Scientist: One tyrosine on a strand of the target has a tryptophan and two tyrosines of the nanobody gathered around it. The target comes from Methanocaldococcus jannaschii transcription initiation factor IIB.

Its sequence is: SVDYNEPIIIKENGEIKVVKIGELIDKIIENSENIRREGILEIAKCKGIEVIAFNSNYKFKFMPVSEVSRHPVSEMFEIVVEGNKKVRVTRSHSVFTIRDNEVVPIRVDELKVGDILVLAKELPNIEEDIEIDKKFSKILGYIIAEGYYDDKKIVLSYDYNEKEFINETIDYFKSLNSDITIYSKDLNIQIEVKNKKIINLLKKLRVKNKRIPSIIFKSPYEIKKSFIDGIFNGKDAKVFVSKELAEDVIFLLLQIKENATINKKSINDIEVYEVRRITNIYTNRKLEKLINSDFIFLKIKEINKVEPTSGYAYDLTVPNAENFVAGFGGFVLHN

The starting nanobody is: QVQLVESGGGMVQPGGSLRLSCAASGFTFDNYGMSWVRRAPGKGPEWVSAIDFSGGMTYYADSVKGRFTISRDNAKNTLYLQMNSLKPEDTALYYCARSGHRGGYGWSGMDVWGQGTQVTVSS

A model of the two together, with the target as the first chain:
Amino acid sequence: SVDYNEPIIIKENGEIKVVKIGELIDKIIENSENIRREGILEIAKCKGIEVIAFNSNYKFKFMPVSEVSRHPVSEMFEIVVEGNKKVRVTRSHSVFTIRDNEVVPIRVDELKVGDILVLAKELPNIEEDIEIDKKFSKILGYIIAEGYYDDKKIVLSYDYNEKEFINETIDYFKSLNSDITIYSKDLNIQIEVKNKKIINLLKKLRVKNKRIPSIIFKSPYEIKKSFIDGIFNGKDAKVFVSKELAEDVIFLLLQIKENATINKKSINDIEVYEVRRITNIYTNRKLEKLINSDFIFLKIKEINKVEPTSGYAYDLTVPNAENFVAGFGGFVLHN
Amino acid sequence: QVQLVESGGGMVQPGGSLRLSCAASGFTFDNYGMSWVRRAPGKGPEWVSAIDFSGGMTYYADSVKGRFTISRDNAKNTLYLQMNSLKPEDTALYYCARSGHRGGYGWSGMDVWGQGTQVTVSS
């Protein structure tokens, strides 16, 4: 079972989003008319939710969840692998390793530092026709990462030497007949944009939550890529104060066949997350099925005993796969 | 050395007021936007307010709009937060933070943080 705060990408009612597994499962259990109990385990049926799981071809797909469960727990184990990806799981839970060129489950209490775990190399790229273009998607990524907006205006701040992106922003909003005001002092440029249609679109997309909108997770590759480029402002790395936004970004990177390393820093008890993009991903395996798989194989750096976030551990059943992807960096978890 | 030091916290009854100060040193204060961020017990950081490098543009979280006022005195290298009509849910450790090189409002650009000052709102 998995800790409350572990991120999981789900499909629900046609929307794709990243949620905390504990928040999702607690809501389902608390709203269920029929809770089945097996010892300390609370179990509820689940309809209309899909998670990412791998199939017999070692490919990830969205697959239906049939049941969710929770149980009380007094300890969790945090597994940290190469690239500082991490997940919190119970000692008896199974993750995946590779033995004799086969992907097999292994219990957490059997793991040692240096062991190989199976993680996601890439995730399914669901592509729907959407009514936003590459230019807007780049600006939207920048708004979510750095921008301010309210009922009347959008405000974006730039370093004076980001001239190309500044001009792109101005040109885009001018093409939409926007009211644009530019403030500059020394090395800082602020662009204030008044456009009621764009502000209404940001409200519809719930951009104030500072999360990646579902429409982006469902967009064509070029839109996803442009949005990511907006988040990162053309750089290879970005520092996030929001762990949830960093987690969203990791899952989106996997959809465009990129990956990342994570560097957590604590500044006066405030945790920030540096995410660094990796575009050249190699498997060190010779078997064709593994080379062509959606898997990356990473060594365990640390195994730490930690306190459970909610006093519960959480799990879900994917009947046709017995696995799902969760955690910060895309771990493959047995069930 | 680049430093931010908060002061002005304390205990206050609901409906009361406090004024927080943040003294900046070791950098050119008026080249940077500034923010207030708070952390309630058992919760993660919550952005509260921001102000641009000149003091001309101010921004507020919905939870504090109309009750809190951010300001700065660039001649004194000091950032302020006037907190009125305080509620128990405003109880938190309040940090000031420098925005990155872009100035103004920015979530991921906060590169210098103070130690925080405690605000407690209770009967």

What surrounds that tyrosine?

Colleague: It is target Y148, numbering straight along each chain with no antibody scheme, and its binder partners are W47, Y59 and Y105. Elsewhere, the binder's CDR2 loop meets target Y183 and K185, and its framework covers target V241, I267 and I270. All the structures and binding outcomes we discuss come from computation, not experiment.

Scientist: With that design as the reference, what does R102->H do in the binder's CDR3?

Colleague: Predicted binding is about the same, so the reference stays. The arginine lies against target Y158 and forms a salt bridge with E162, but also sits near the positive K235 and K238. Histidine trades all this for a backbone hydrogen bond to target N188. Losing an attraction and a repulsion together may even out.

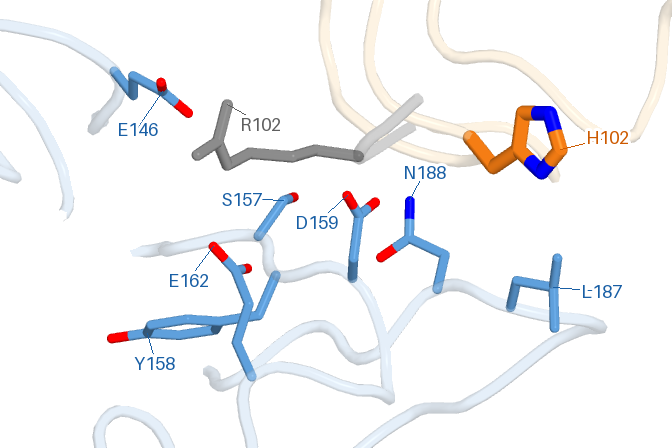
R102->H is shown with the old side chain in gray, the new one in orange, and target residues including Y158, E162 and N188 in blue. The close-ups each come from a single predicted structure, whose polar contacts are dashed; the text goes by what most predictions agree on, which may be fewer bonds.

Scientist: And R102->Q?

Colleague: Again the predicted effect is neutral, and arginine stays. Glutamine rests against target L187 and N188 instead of Y158 and E162. The salt bridge appears to be replaceable.

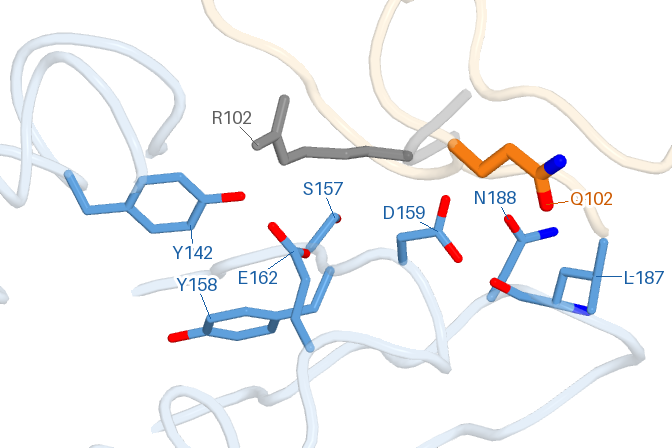
R102->Q is shown among target Y158, E162, L187 and N188.

Scientist: What about R102->Y?

Colleague: Predicted affinity rises, and this candidate becomes the reference. Tyrosine lies along target Y183, S184, N188 and Q190 and hydrogen bonds to the backbone of S184 and K185. A large ring tipped with a hydroxyl can cover surface while reaching backbone groups, which may be what histidine and glutamine lack here.

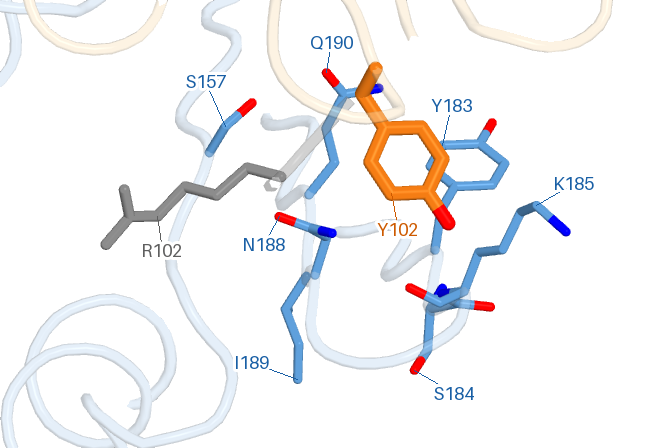
R102->Y appears near target Y183, S184, K185, N188 and Q190, with the old binder laid onto the new pose.

Scientist: In CDR2, how does F53->R fare?

Colleague: The modelled interaction gets much weaker, so the change is dropped. Binder F53 leans on target K185, and the arginine candidate cannot be placed reliably. Lysine's hydrocarbon stem suits an aromatic neighbor, whereas its charged tip could repel arginine, though that is only an inference.

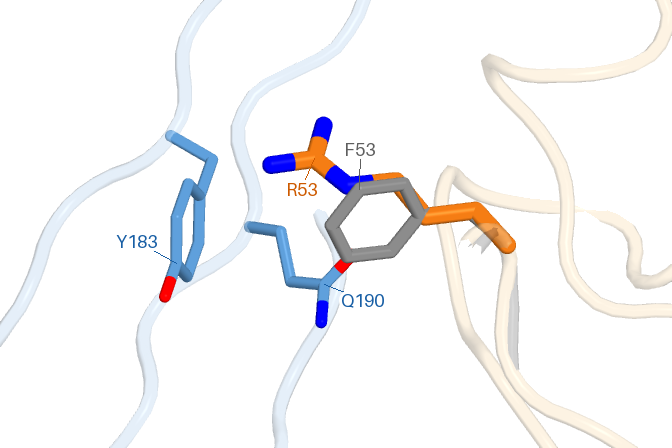
F53->R is drawn with target Y183 and Q190, with the old binder superimposed on the new pose.

Scientist: And the opposite charge, F53->E?

Colleague: Predicted binding is far weaker here too, and F53 stays. Glutamate could in principle pair with target K185, yet no dependable binding arrangement emerges. Repulsion cannot explain both results, so losing the ring is the likelier common cause.

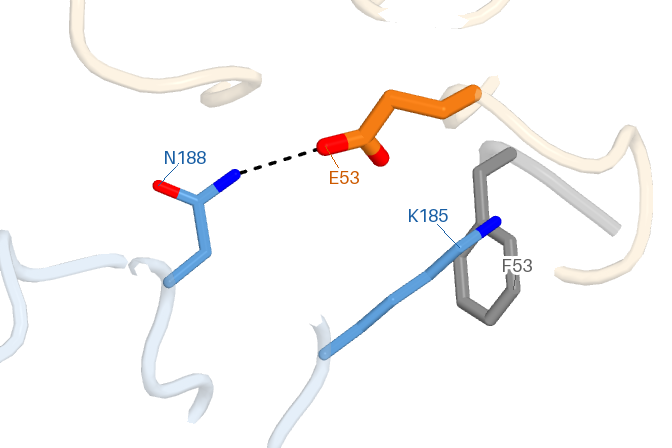
F53->E is shown beside target K185 and N188.

Scientist: Back in CDR3, what happens with G103->T?

Colleague: Predicted affinity holds level, leaving the reference as it is. With Y102 in place, binder G103 has no consistent target partner. Threonine adds a hydrogen bond to target S157 and touches Q190, while binder Y105 shifts from target V155 toward E146 and G147. These contacts bring no clear net benefit.

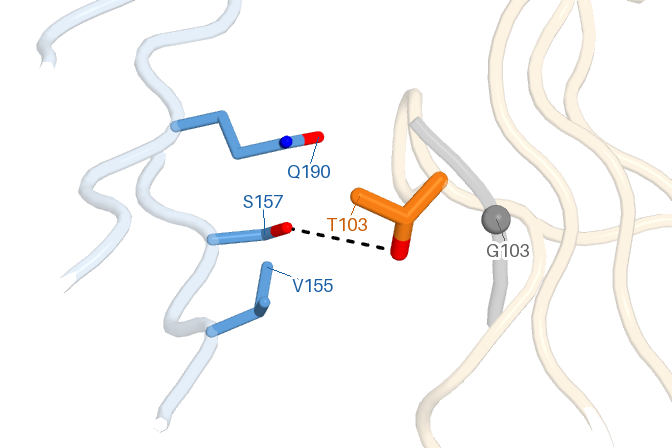
G103->T is shown with target V155, S157 and Q190.

Scientist: What about G103->W?

Colleague: The predicted effect is strongly positive, making this the new reference. Where glycine offers no side chain, tryptophan spreads across target S157, Y183, S184, K185, N188, I189 and Q190. Its broad double ring probably fills space that threonine cannot. Binder Y102 also gains packing and a hydrogen bond with target D186, although binder Y95 loses its bond to the backbone of target N268.

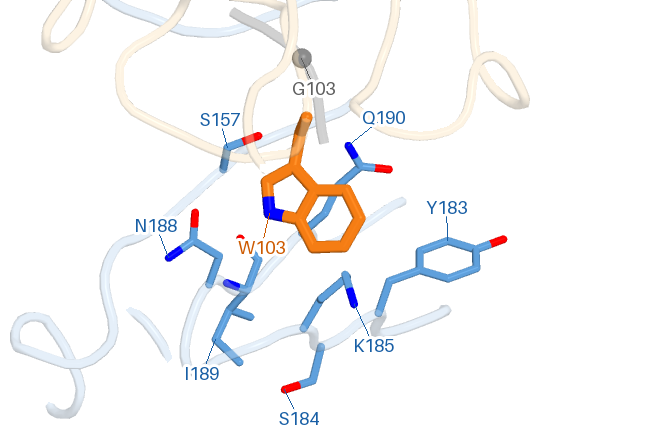
G103->W is drawn among target S157, Y183, S184, K185, N188, I189 and Q190.

Scientist: How does F53->R behave on this reference?

Colleague: Predicted affinity falls steeply again, so phenylalanine remains. The ring against target K185 is gone, and the candidate's placement is uncertain. Binder W103 apparently cannot compensate.

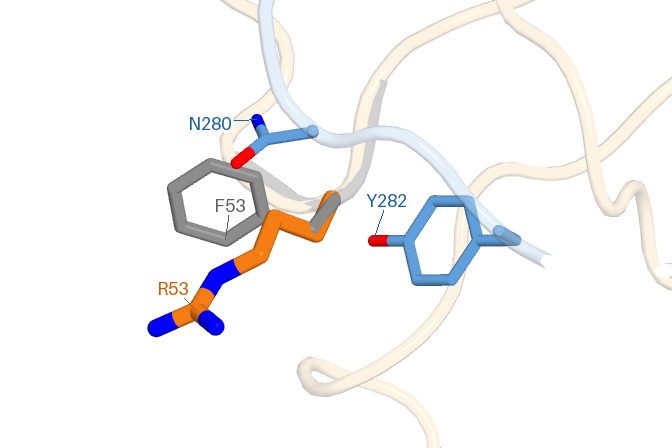
F53->R appears with target N280 and Y282, with the old binder overlaid on the new pose.

Scientist: What does M57->Q + W103->L do?

Colleague: It makes predicted binding much weaker, and neither change is kept. In CDR2, glutamine still touches target Y183, as methionine does. Leucine retains only Y183 and Q190 from the tryptophan's patch, and binder Y102 loses target D186. I suspect the reduced coverage, but the two changes cannot be separated here.

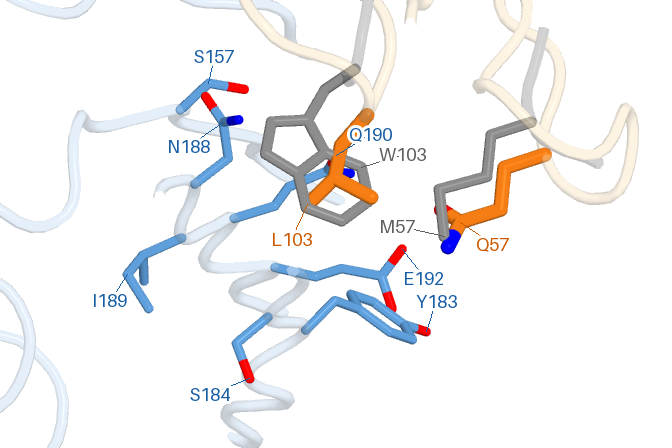
M57->Q + W103->L is shown with target residues including S157, Y183, Q190 and E192.

Scientist: And W103->Q by itself?

Colleague: The predicted effect is strongly negative, so tryptophan stays. Glutamine touches target S157 and Q190 and hydrogen bonds to the latter, but gives up the rest of the patch. Binder Y102 again loses target D186. This single change suggests that broad coverage matters more at 103 than an added hydrogen bond.

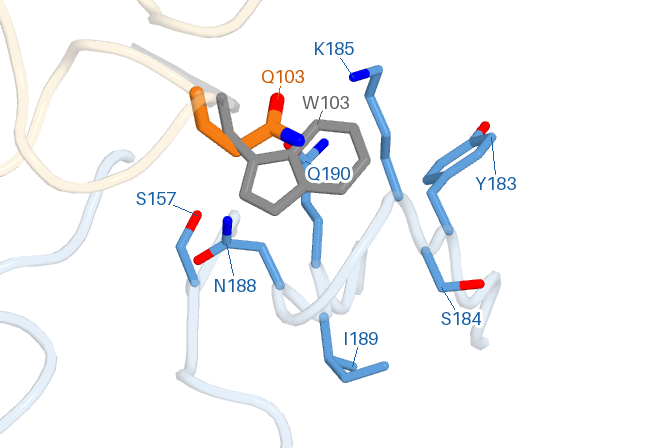
W103->Q is drawn with target residues including S157, Y183, N188 and Q190.

Scientist: What does M57->K + S108->K do?

Colleague: The modelled interaction gets much stronger, and both changes enter the reference. Binder K57 keeps the contact with target Y183 and adds a salt bridge to E192. In CDR3, K108 keeps serine's backbone hydrogen bond to target E146, adding a hydrogen bond to Y142 and a salt bridge to E162. Both long, positive side chains reach a glutamate, which plausibly explains the gain, but neither can take individual credit.

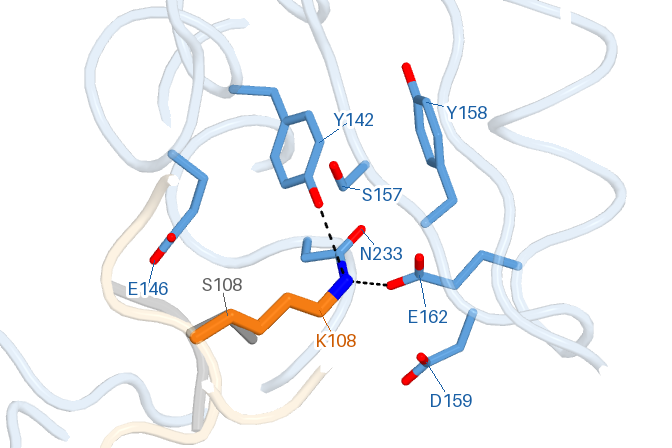
S108->K is shown among target Y142, E146, D159 and E162.

Scientist: How about Y105->M in CDR3?

Colleague: Predicted binding hardly moves, and tyrosine is retained. Binder Y105 lies against target E146, G147 and Y148, with hydrogen bonds to K210 and the G147 backbone. Methionine keeps only the Y148 contact. Gains elsewhere, including a salt bridge from binder K108 to target D159, may offset the losses.

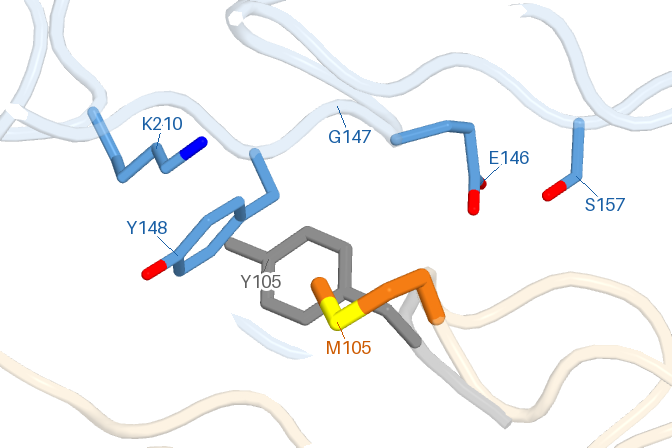
Y105->M appears beside target E146, G147, Y148 and K210.

Scientist: And D111->I, further along that loop?

Colleague: Predicted affinity is essentially unchanged, so the reference stands. Aspartate and isoleucine both only graze target I267, which may be why such different side chains fare alike.

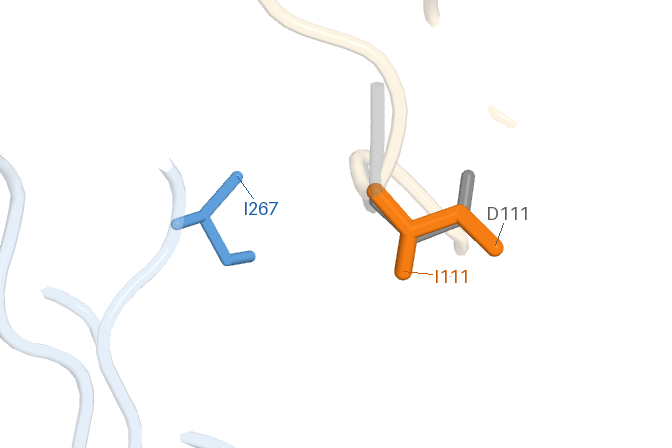
D111->I is shown next to target I267.

Scientist: What happens with K108->R?

Colleague: The modelled interaction is about as strong as before, so lysine stays. Arginine preserves the bonds to target Y142, E146 and E162, and adds packing against E146 and Y158 and a hydrogen bond to the S157 backbone. However, it approaches the positive target K235, and binder W103 loses contact with target S157. These effects may cancel.

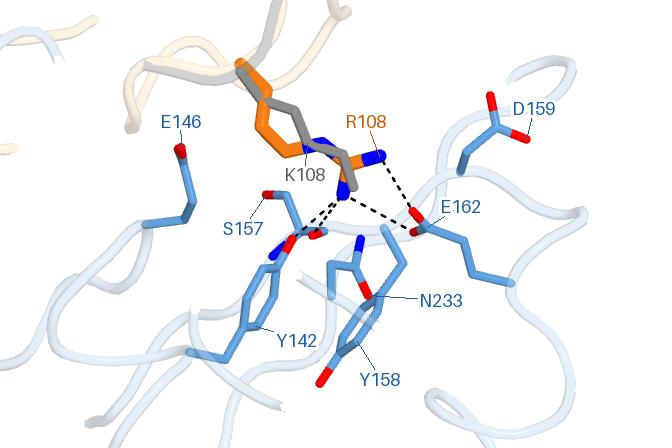
K108->R is drawn with target Y142, E146, S157, Y158 and E162.

Scientist: Which candidate comes out best overall?

Colleague: The one carrying M57->K + R102->Y + G103->W + S108->K. Its predicted binding is far stronger than the starting design's, and its interface is modelled with confidence.

Its sequence is: QVQLVESGGGMVQPGGSLRLSCAASGFTFDNYGMSWVRRAPGKGPEWVSAIDFSGGKTYYADSVKGRFTISRDNAKNTLYLQMNSLKPEDTALYYCARSGHYWGYGWKGMDVWGQGTQVTVSS

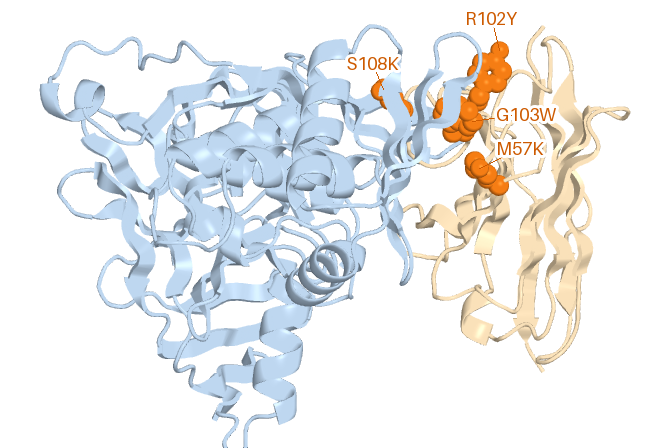
The whole final complex shows the target in pale blue and the binder in pale orange, with side chains that differ from the start as orange spheres.

Scientist: So what does this target want from a binder?

Colleague: The predictions favor aromatic side chains against the target stretch from Y183 to Q190: binder F53 on K185, Y102 by D186 and N188, and W103 across the patch. They also favor lysines at binder 57 and 108, judged as a pair, facing target E192 and E162. Arginine serves about equally well at 108.

Around these, binder W47, Y59 and Y105 enclose target Y148, while binder P45, Y95 and W113 meet target I270, and binder D62 pairs with target K208. Of those binder positions only 105 is varied, and it tolerates methionine, so the others' importance rests on modelled contacts alone.

The predictions argue against putting either charge at binder 53 or shrinking W103, and show no benefit from isoleucine at the peripheral 111. An extra hydrogen bond does not by itself raise predicted affinity. The gains accompany broad aromatic coverage and positive side chains that reach the target's glutamates.